Biochemist: The target is a ubiquitin-like domain-containing protein from Cuscuta sect. Cleistogrammica, and the binder is a nanobody.
Target sequence: MMMMMMMVAVEILTGRWFNVLLGDGATVLDLKKEICVQDKQLPRDRLVLVMDGGGEEQCLMSDDGALLADYGVGDGSHVYLFFTLPPSATSHC
Starting nanobody, numbered sequentially along the chain: QVQLVESGGGLVQAGGSLRLSCAASGSISSKSIPGWYRQAPGKERELVAAILTRDLPQYADSVKGRFTISRDNAKNTVYLQMNSLKPEDTAVYYCNFKELRRTPYEPDDGNYWGKGTPVTVSS

Backbone model:
Amino acid sequence: MMMMMMMVAVEILTGRWFNVLLGDGATVLDLKKEICVQDKQLPRDRLVLVMDGGGEEQCLMSDDGALLADYGVGDGSHVYLFFTLPPSATSHC
Amino acid sequence: QVQLVESGGGLVQAGGSLRLSCAASGSISSKSIPGWYRQAPGKERELVAAILTRDLPQYADSVKGRFTISRDNAKNTVYLQMNSLKPEDTAVYYCNFKELRRTPYEPDDGNYWGKGTPVTVSS
């Protein structure tokens, strides 16, 4: 039985994208780690991953420990990469 | 179909301010990500600011603390307030609404772009 692998497309702020190969049991944290392998200048703790989860709004993949499959991410999925704001830059109302 | 109209660009002295506006006609998906991008001559287009999830603004490091992105859903409009402008901010600024795609293999990239509004910051 072949272990299921998935290729996830990650699109960066500039509209460029690249593929990341992961096992089907990978977590959000695993994806972030692999993104940082491809671009070591990115601050892993500030990465924000967003995808179309099928609902009315963007799905923010905020739980690093969650399986990608729990967010509906699988082979051929498209995930968008953004960054958090510095805490001191704005006040949250 | 979404049509975007940018305004507010122009010539300004260093240290000055400009406010860019992007009015969208038509229906905009609640899952679309509004943003501003810019392209200086000879350079690739870069993100300036975007709004995630309606209330989570993102900024390029080069503009943090100087630029503020906002939206007015009642007017279907996205704004970019640009303060403390530097000559390095000189570029054509493009409004964008990025419609999320579930896969990367579709014929278009899910972006709706404005035609661009030039900004020149003189020293």
The structures and every binding effect discussed here come from a structure prediction model; none was measured in a laboratory. The first mutant is T103Y/P104Y, in CDR3. What do the old residues touch, and how does it fare?

Structural biologist: T103 only grazes the target's G76 and H78, while P104 rests against A9, W17 and H78. The mutant is predicted to rank better, so both changes are carried forward. Y104 now covers the target's M7, A9, G76 and H78 and shares a backbone-to-backbone hydrogen bond with G76; Y103 also lies on G76. Broad aromatic side chains probably suit this largely nonpolar patch, though the pair can't be split.

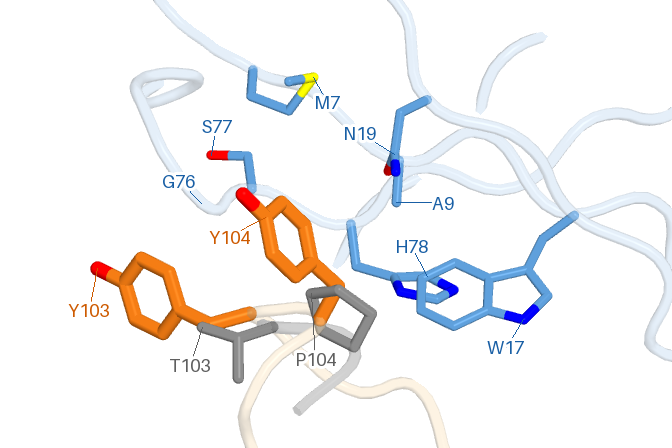
Close-up of T103Y and P104Y with the target's M7, A9, W17, N19, G76, S77 and H78; the old side chains are gray, the new ones orange and the target's residues blue. Here and below, any dashes link polar atoms that lie close in one sampled model; the text goes by what most predictions agree on, which may be fewer bonds.

Biochemist: Next is L52M/Y105L, one change in CDR2 and one in CDR3.

Structural biologist: L52 sits against the target's V50 and F82, and Y105 against G76. This mutant is predicted to rank worse, and the current lead stays. M52 keeps both contacts and adds L60, but L105 has no lasting contact with the target. Losing the aromatic ring over G76 may be part of the cost.

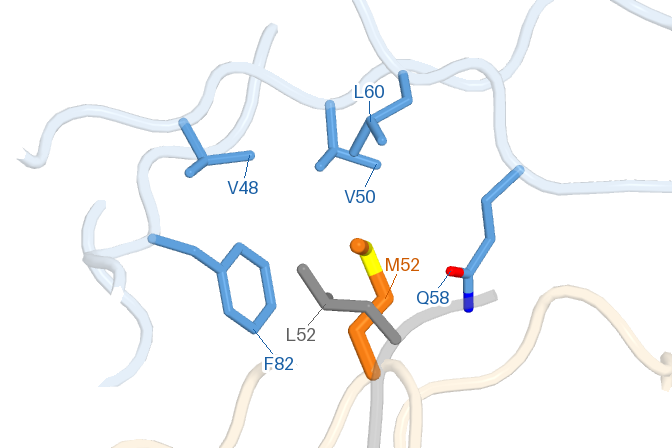
Close-up of L52M with the target's V48, V50, Q58, L60 and F82.

Biochemist: What about T53S/R102E, where the second change swaps a positive charge for a negative one?

Structural biologist: T53 touches the target's Q58 and L60 and hydrogen-bonds to E57 and, through its backbone, to Q58. R102 shares a backbone-to-backbone hydrogen bond with H78, and in the starting design its side chain also pairs with D52. The mutant is computed to be highly unfavorable. The model gives no dependable pose, so there are no new contacts to read. An acid near the target's D52 would likely be repelled.

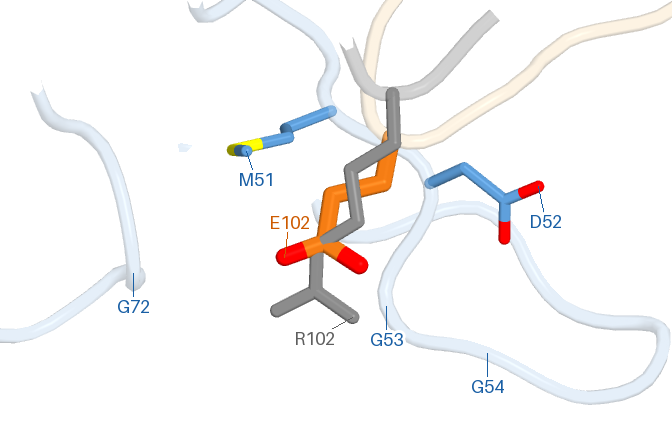
Close-up of R102E with the target's M51, D52, G53, G54 and G72.

Biochemist: A50I/R102N puts a neutral polar residue at 102 instead, and a larger one at 50.

Structural biologist: A50 makes only slight contact with the target's L13 and F82; R102 is placed as before. Predicted rank falls far below the current lead, again without a trustworthy pose. Asparagine has no charge to offer D52, which may matter, but the effect of A50I can't be separated.

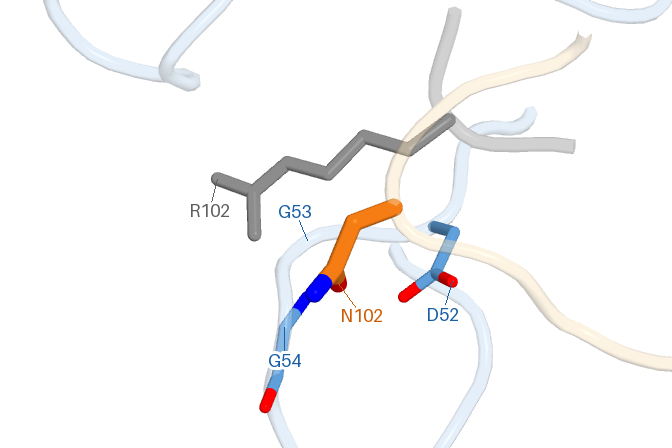
Close-up of R102N, laid onto the earlier design's pose, with the target's D52, G53 and G54.

Biochemist: Now K31N/Q58M. What does K31 do in CDR1?

Structural biologist: A great deal. It forms a salt bridge with the target's D52, hydrogen-bonds to the backbone of G55, and lies along E56 and E57, while its own backbone bonds to the target's Q58. The binder's Q58 sits on F82. The mutant is predicted to rank far worse, with its placement unresolved. Loss of the lysine's charge beside three acids is a plausible cause, with Q58M as a possible contributor.

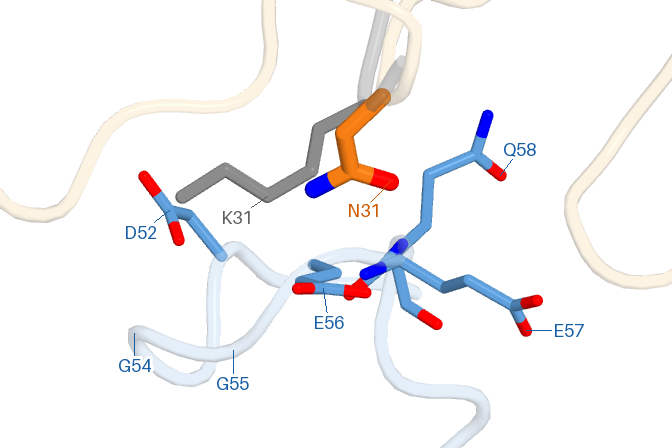
Close-up of K31N, laid onto the earlier design's pose, with the target's D52, G54, G55, E56, E57 and Q58.

Biochemist: And K31L/Y104E, with a greasy residue at 31 and an acid at 104?

Structural biologist: K31 has the acidic contacts just described, and Y104 covers the target's M7, A9, G76 and H78. This one is computed to be very unfavorable, and no reliable interface emerges. Leucine can't pair with acids, and glutamate is a poor match for a mostly nonpolar patch; either could be responsible.

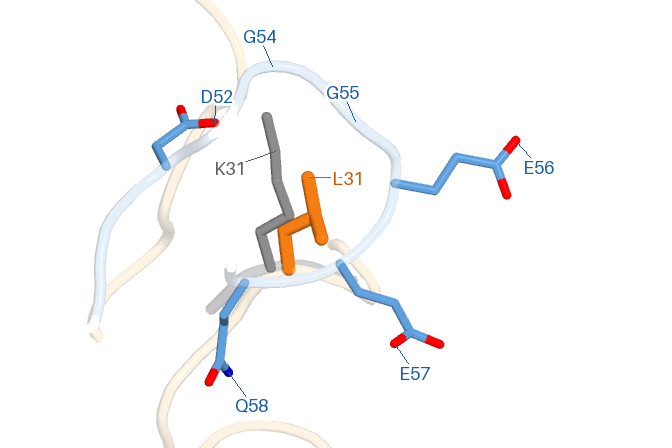
Close-up of K31L, laid onto the earlier design's pose, with the target's D52, G54, G55, E56, E57 and Q58.

Biochemist: S30T/R102L is next.

Structural biologist: S30 hydrogen-bonds to the backbone of the target's E56, and R102 bonds to H78 through its backbone. The prediction is a much worse rank, with the pose too uncertain to interpret. Leucine, like asparagine, brings no charge to the neighborhood of D52. S30T is a mild change, but its share is unknown.

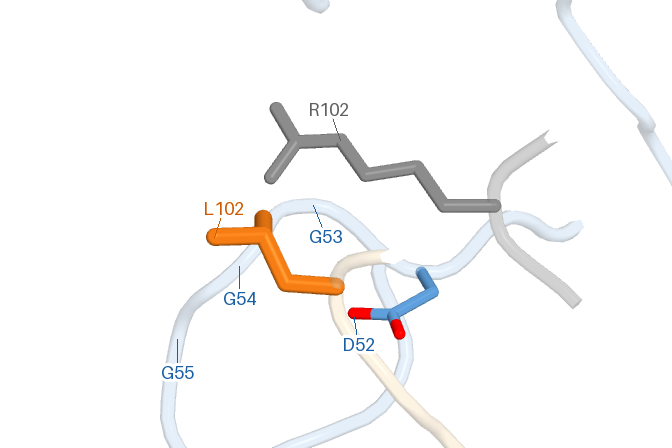
Close-up of R102L, laid onto the earlier design's pose, with the target's D52, G53, G54 and G55.

Biochemist: Then K98Q/Y104Q, two glutamines in CDR3.

Structural biologist: K98 forms a salt bridge with the target's E11 and touches Y80; Y104 holds its usual patch. The mutant ranks far worse by prediction, and its contacts can't be assigned with confidence. One change removes a charge facing an acid, the other an aromatic ring, so both are reasonable suspects.

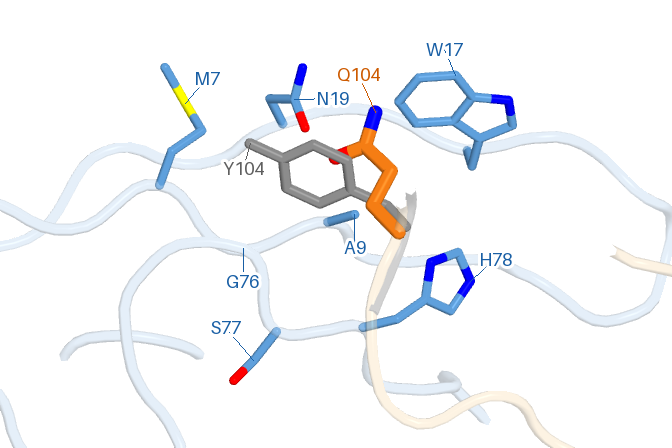
Close-up of Y104Q with the target's M7, A9, W17, N19, G76, S77 and H78.

Biochemist: D55R/Y104P restores the original proline at 104 and reverses a charge in CDR2.

Structural biologist: D55 has no lasting contact with the target, whereas Y104 has the patch and the backbone bond to G76. Computed to be strongly unfavorable, the mutant leaves no pose worth reading. Proline gives up the tyrosine's aromatic surface, but the starting design tolerated it, so D55R may well add to the loss.

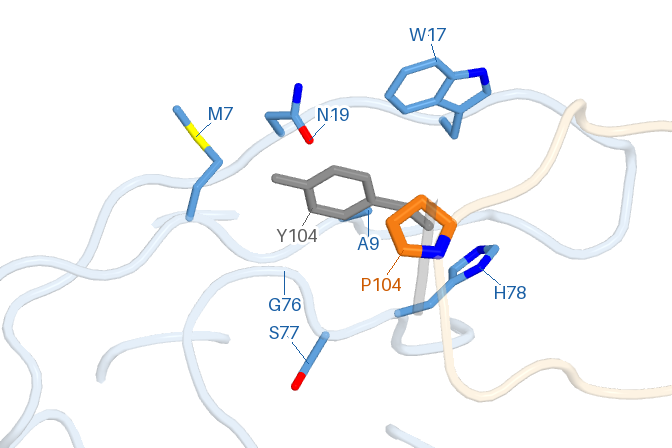
Close-up of Y104P with the target's M7, A9, W17, N19, G76, S77 and H78.

Biochemist: Q58V/L100W changes two residues with nonpolar neighbors.

Structural biologist: The binder's Q58 rests on the target's F82, and L100 on D52, Q58 and Y80. The predicted rank is far worse, and the complex isn't confidently placed. Tryptophan may simply be too bulky for the space leucine fills, though the pairing leaves that open.

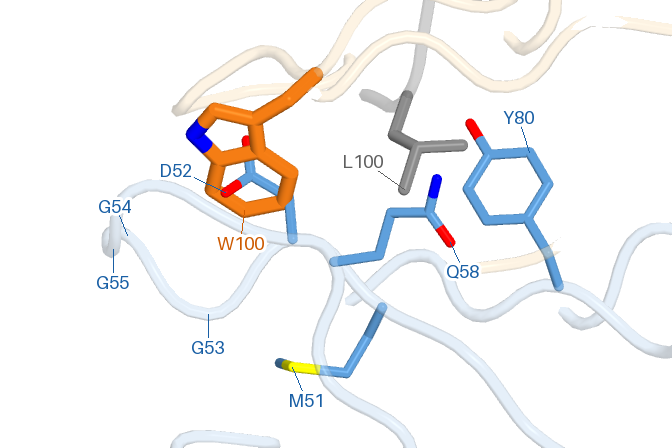
Close-up of L100W, laid onto the earlier design's pose, with the target's M51, D52, G53, G54, G55, Q58 and Y80.

Biochemist: How does Q58E/Y104A do, with the tyrosine cut back to a methyl group?

Structural biologist: The old contacts are those already given for the two positions. This mutant ranks worse in the predictions, though not by the wide margin of several others. E58 reaches the target's F82 and F83. A104 keeps the backbone bond to G76 but loses every side-chain contact, and Y103 also comes off G76. The missing aromatic surface is the likeliest reason.

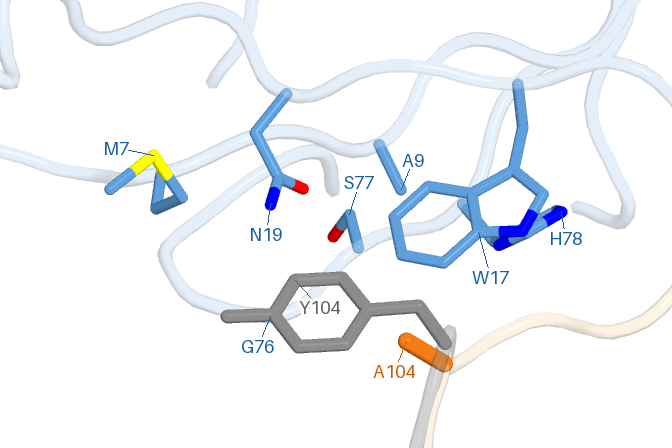
Close-up of Y104A with the target's M7, A9, W17, N19, G76, S77 and H78.

Biochemist: L52N/Y103A?

Structural biologist: L52 lies on the target's V50 and F82, Y103 on G76. The mutant is predicted to be far less favorable than the current lead, with no interpretable interface. Polar asparagine fits poorly beside valine and phenylalanine, which may explain part of it.

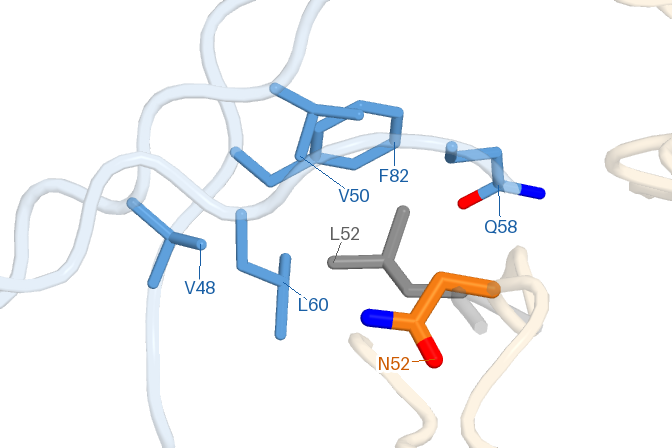
Close-up of L52N, laid onto the earlier design's pose, with the target's V48, V50, Q58, L60 and F82.

Biochemist: I33A/Y103F trims an isoleucine and removes one hydroxyl.

Structural biologist: I33, in CDR1, touches the target's Q58 and F82; Y103 touches G76. Predicted rank drops a long way, and the pose is lost. Alanine offers F82 less nonpolar surface, a possible cause. The known contacts don't show why Y103F would hurt, if it does.

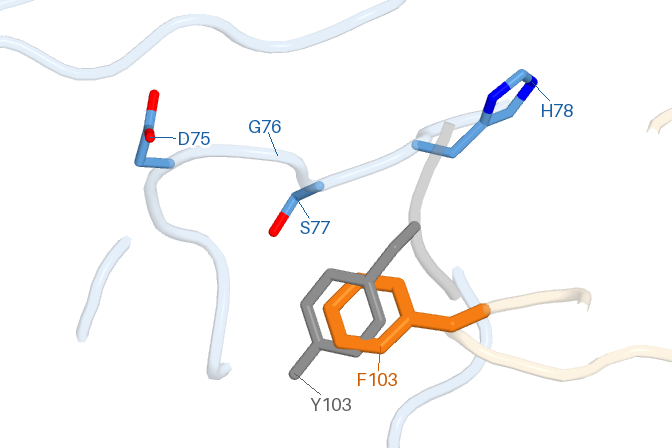
Close-up of Y103F, laid onto the earlier design's pose, with the target's D75, G76, S77 and H78.

Biochemist: L52A/L100M shortens one leucine and replaces the other with a more flexible side chain.

Structural biologist: L52 contacts the target's V50 and F82, and L100 contacts D52, Q58 and Y80. The mutant is computed to be favorable and becomes the current lead. A52 keeps F82 but drops V50, while M100 keeps all its contacts and adds M51. K31 also gains contact with G55 and Q58. Methionine's flexibility may help it follow this surface, but the gain belongs to the pair.

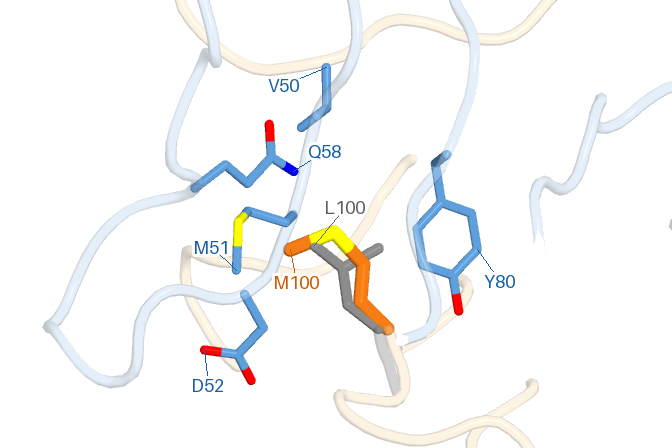
Close-up of L100M with the target's V50, M51, D52, Q58 and Y80.

Biochemist: On that background comes R102G/Y104Q.

Structural biologist: R102 now touches the target's D52 and bonds to its backbone, besides the backbone pairing with H78. Y104 covers M7, A9, W17, G76 and H78. The mutant is predicted to rank far worse. Both backbone pairings survive, but G102 loses D52, and Q104 retains only A9 through its side chain. Lost side-chain surface and charge fit the result, so backbone bonds alone seem insufficient.

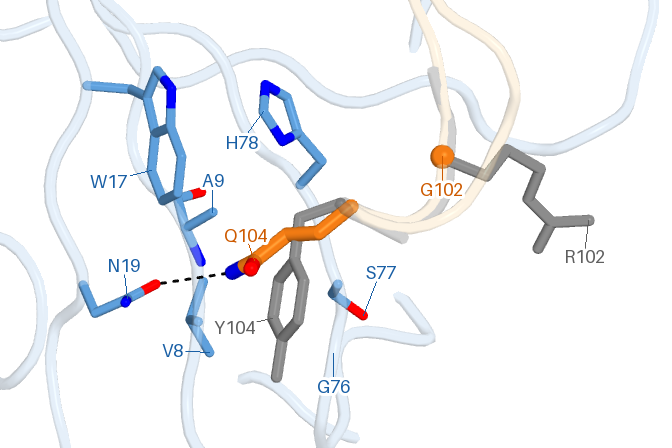
Close-up of R102G and Y104Q with the target's V8, A9, W17, N19, G76, S77 and H78.

Biochemist: P57A/Q58V brings valine back at 58, this time beside an alanine.

Structural biologist: P57 hardly meets the target's F83 and L85, and the binder's Q58 lies on F82 and F83. This mutant ranks far better in the predictions and is carried forward. A57 forms a backbone-to-backbone hydrogen bond with F83, and V58 reaches I12, T14, F82 and F83. Nonpolar valine suits that strand, probably, but its earlier pairing with L100W did badly, so the credit stays shared. K98 loses its salt bridge with E11 here.

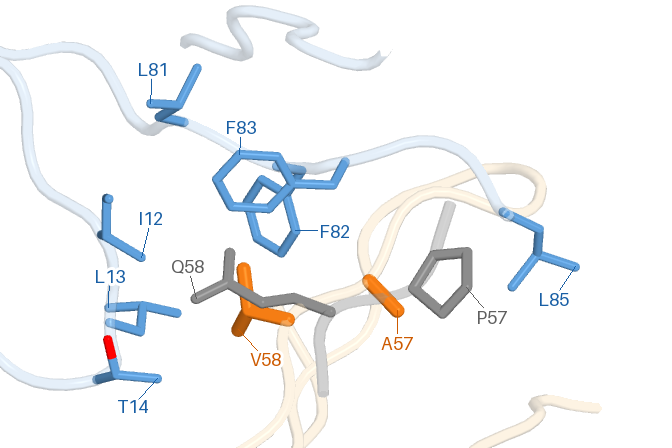
Close-up of P57A and Q58V with the target's I12, L13, T14, L81, F82, F83 and L85.

Biochemist: A57T/Y103T tests both neighborhoods again.

Structural biologist: A57 has its backbone bond to the target's F83, and Y103 its contact with G76. The mutant is predicted to rank about level, so the current lead stays. T57 keeps the backbone bond, and T103 only brushes G76, S77 and H78. Y103's small contact may be worth little, unless A57T offsets its loss.

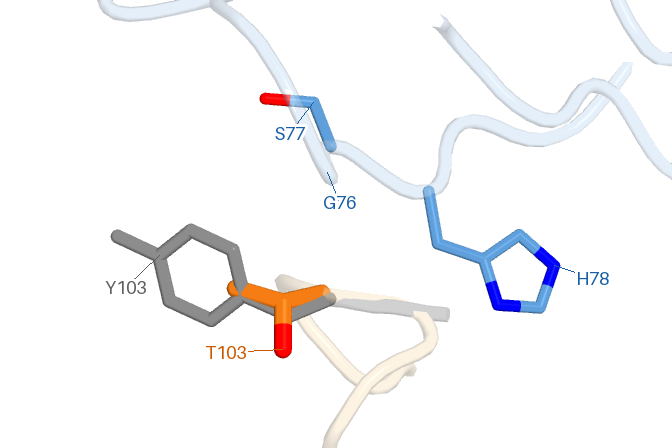
Close-up of Y103T with the target's G76, S77 and H78.

Biochemist: And A50R/Y103N?

Structural biologist: A50 sits lightly near the target's L13 and F82; Y103 is on G76. The mutant is computed to be far less favorable. Yet R50 gains a salt bridge with E11, a hydrogen bond to T14 and contact with F82, and N103 stays on G76. I33 and K98 lose L13, but the contacts don't really explain so large a drop.

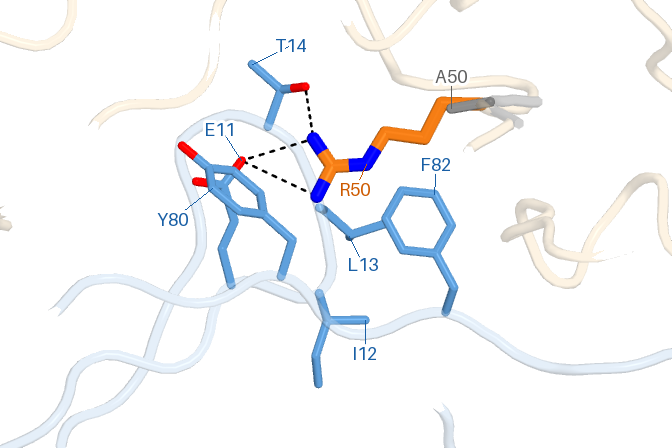
Close-up of A50R with the target's E11, I12, L13, T14, Y80 and F82.

Biochemist: Which design leads overall, then?

Structural biologist: The P57A/Q58V mutant, which also carries L52A, L100M, T103Y and P104Y. It is predicted to rank far better than the starting design, with a confidently modelled interface.
Final sequence: QVQLVESGGGLVQAGGSLRLSCAASGSISSKSIPGWYRQAPGKERELVAAIATRDLAVYADSVKGRFTISRDNAKNTVYLQMNSLKPEDTAVYYCNFKEMRRYYYEPDDGNYWGKGTPVTVSS

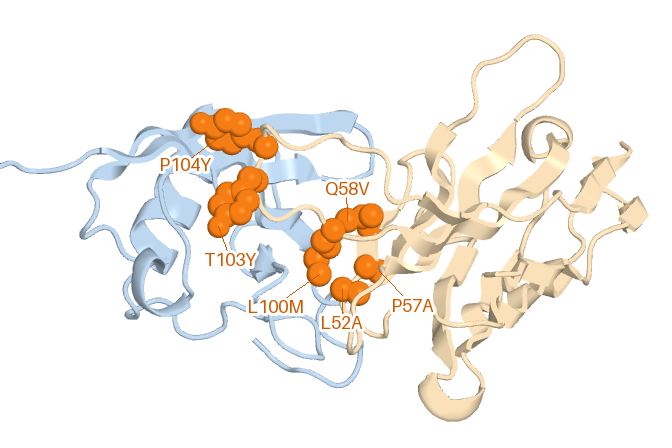
The whole final complex, with the target in pale blue, the binder in pale orange and the side chains that differ from the start as orange spheres.

Biochemist: What does this target want from a binder?

Structural biologist: The predictions favor positive charge facing the target's acidic loop: K31 near D52, E56 and E57, and R102 near D52. Every replacement tried at either position ranks far worse, always alongside another change. At 104 they favor tyrosine over the target's M7, A9, G76 and H78; alanine, glutamine, glutamate and a return to proline all lose ground, again in pairs.

Biochemist: And around the target's F82 and F83?

Structural biologist: Nonpolar side chains that fit: I33, a small A52, and V58 next to A57, whose backbone pairs with F83. M100 does well beside M51 and Y80. Position 103 is less clear, since threonine there roughly holds level.

Biochemist: What should be avoided?

Structural biologist: Acids or neutral residues in place of K31 or R102, and small or polar ones in place of Y104. Larger residues at A50 and tryptophan at 100 also look risky, though neither was tested alone. Whether any of these designs truly binds remains unknown.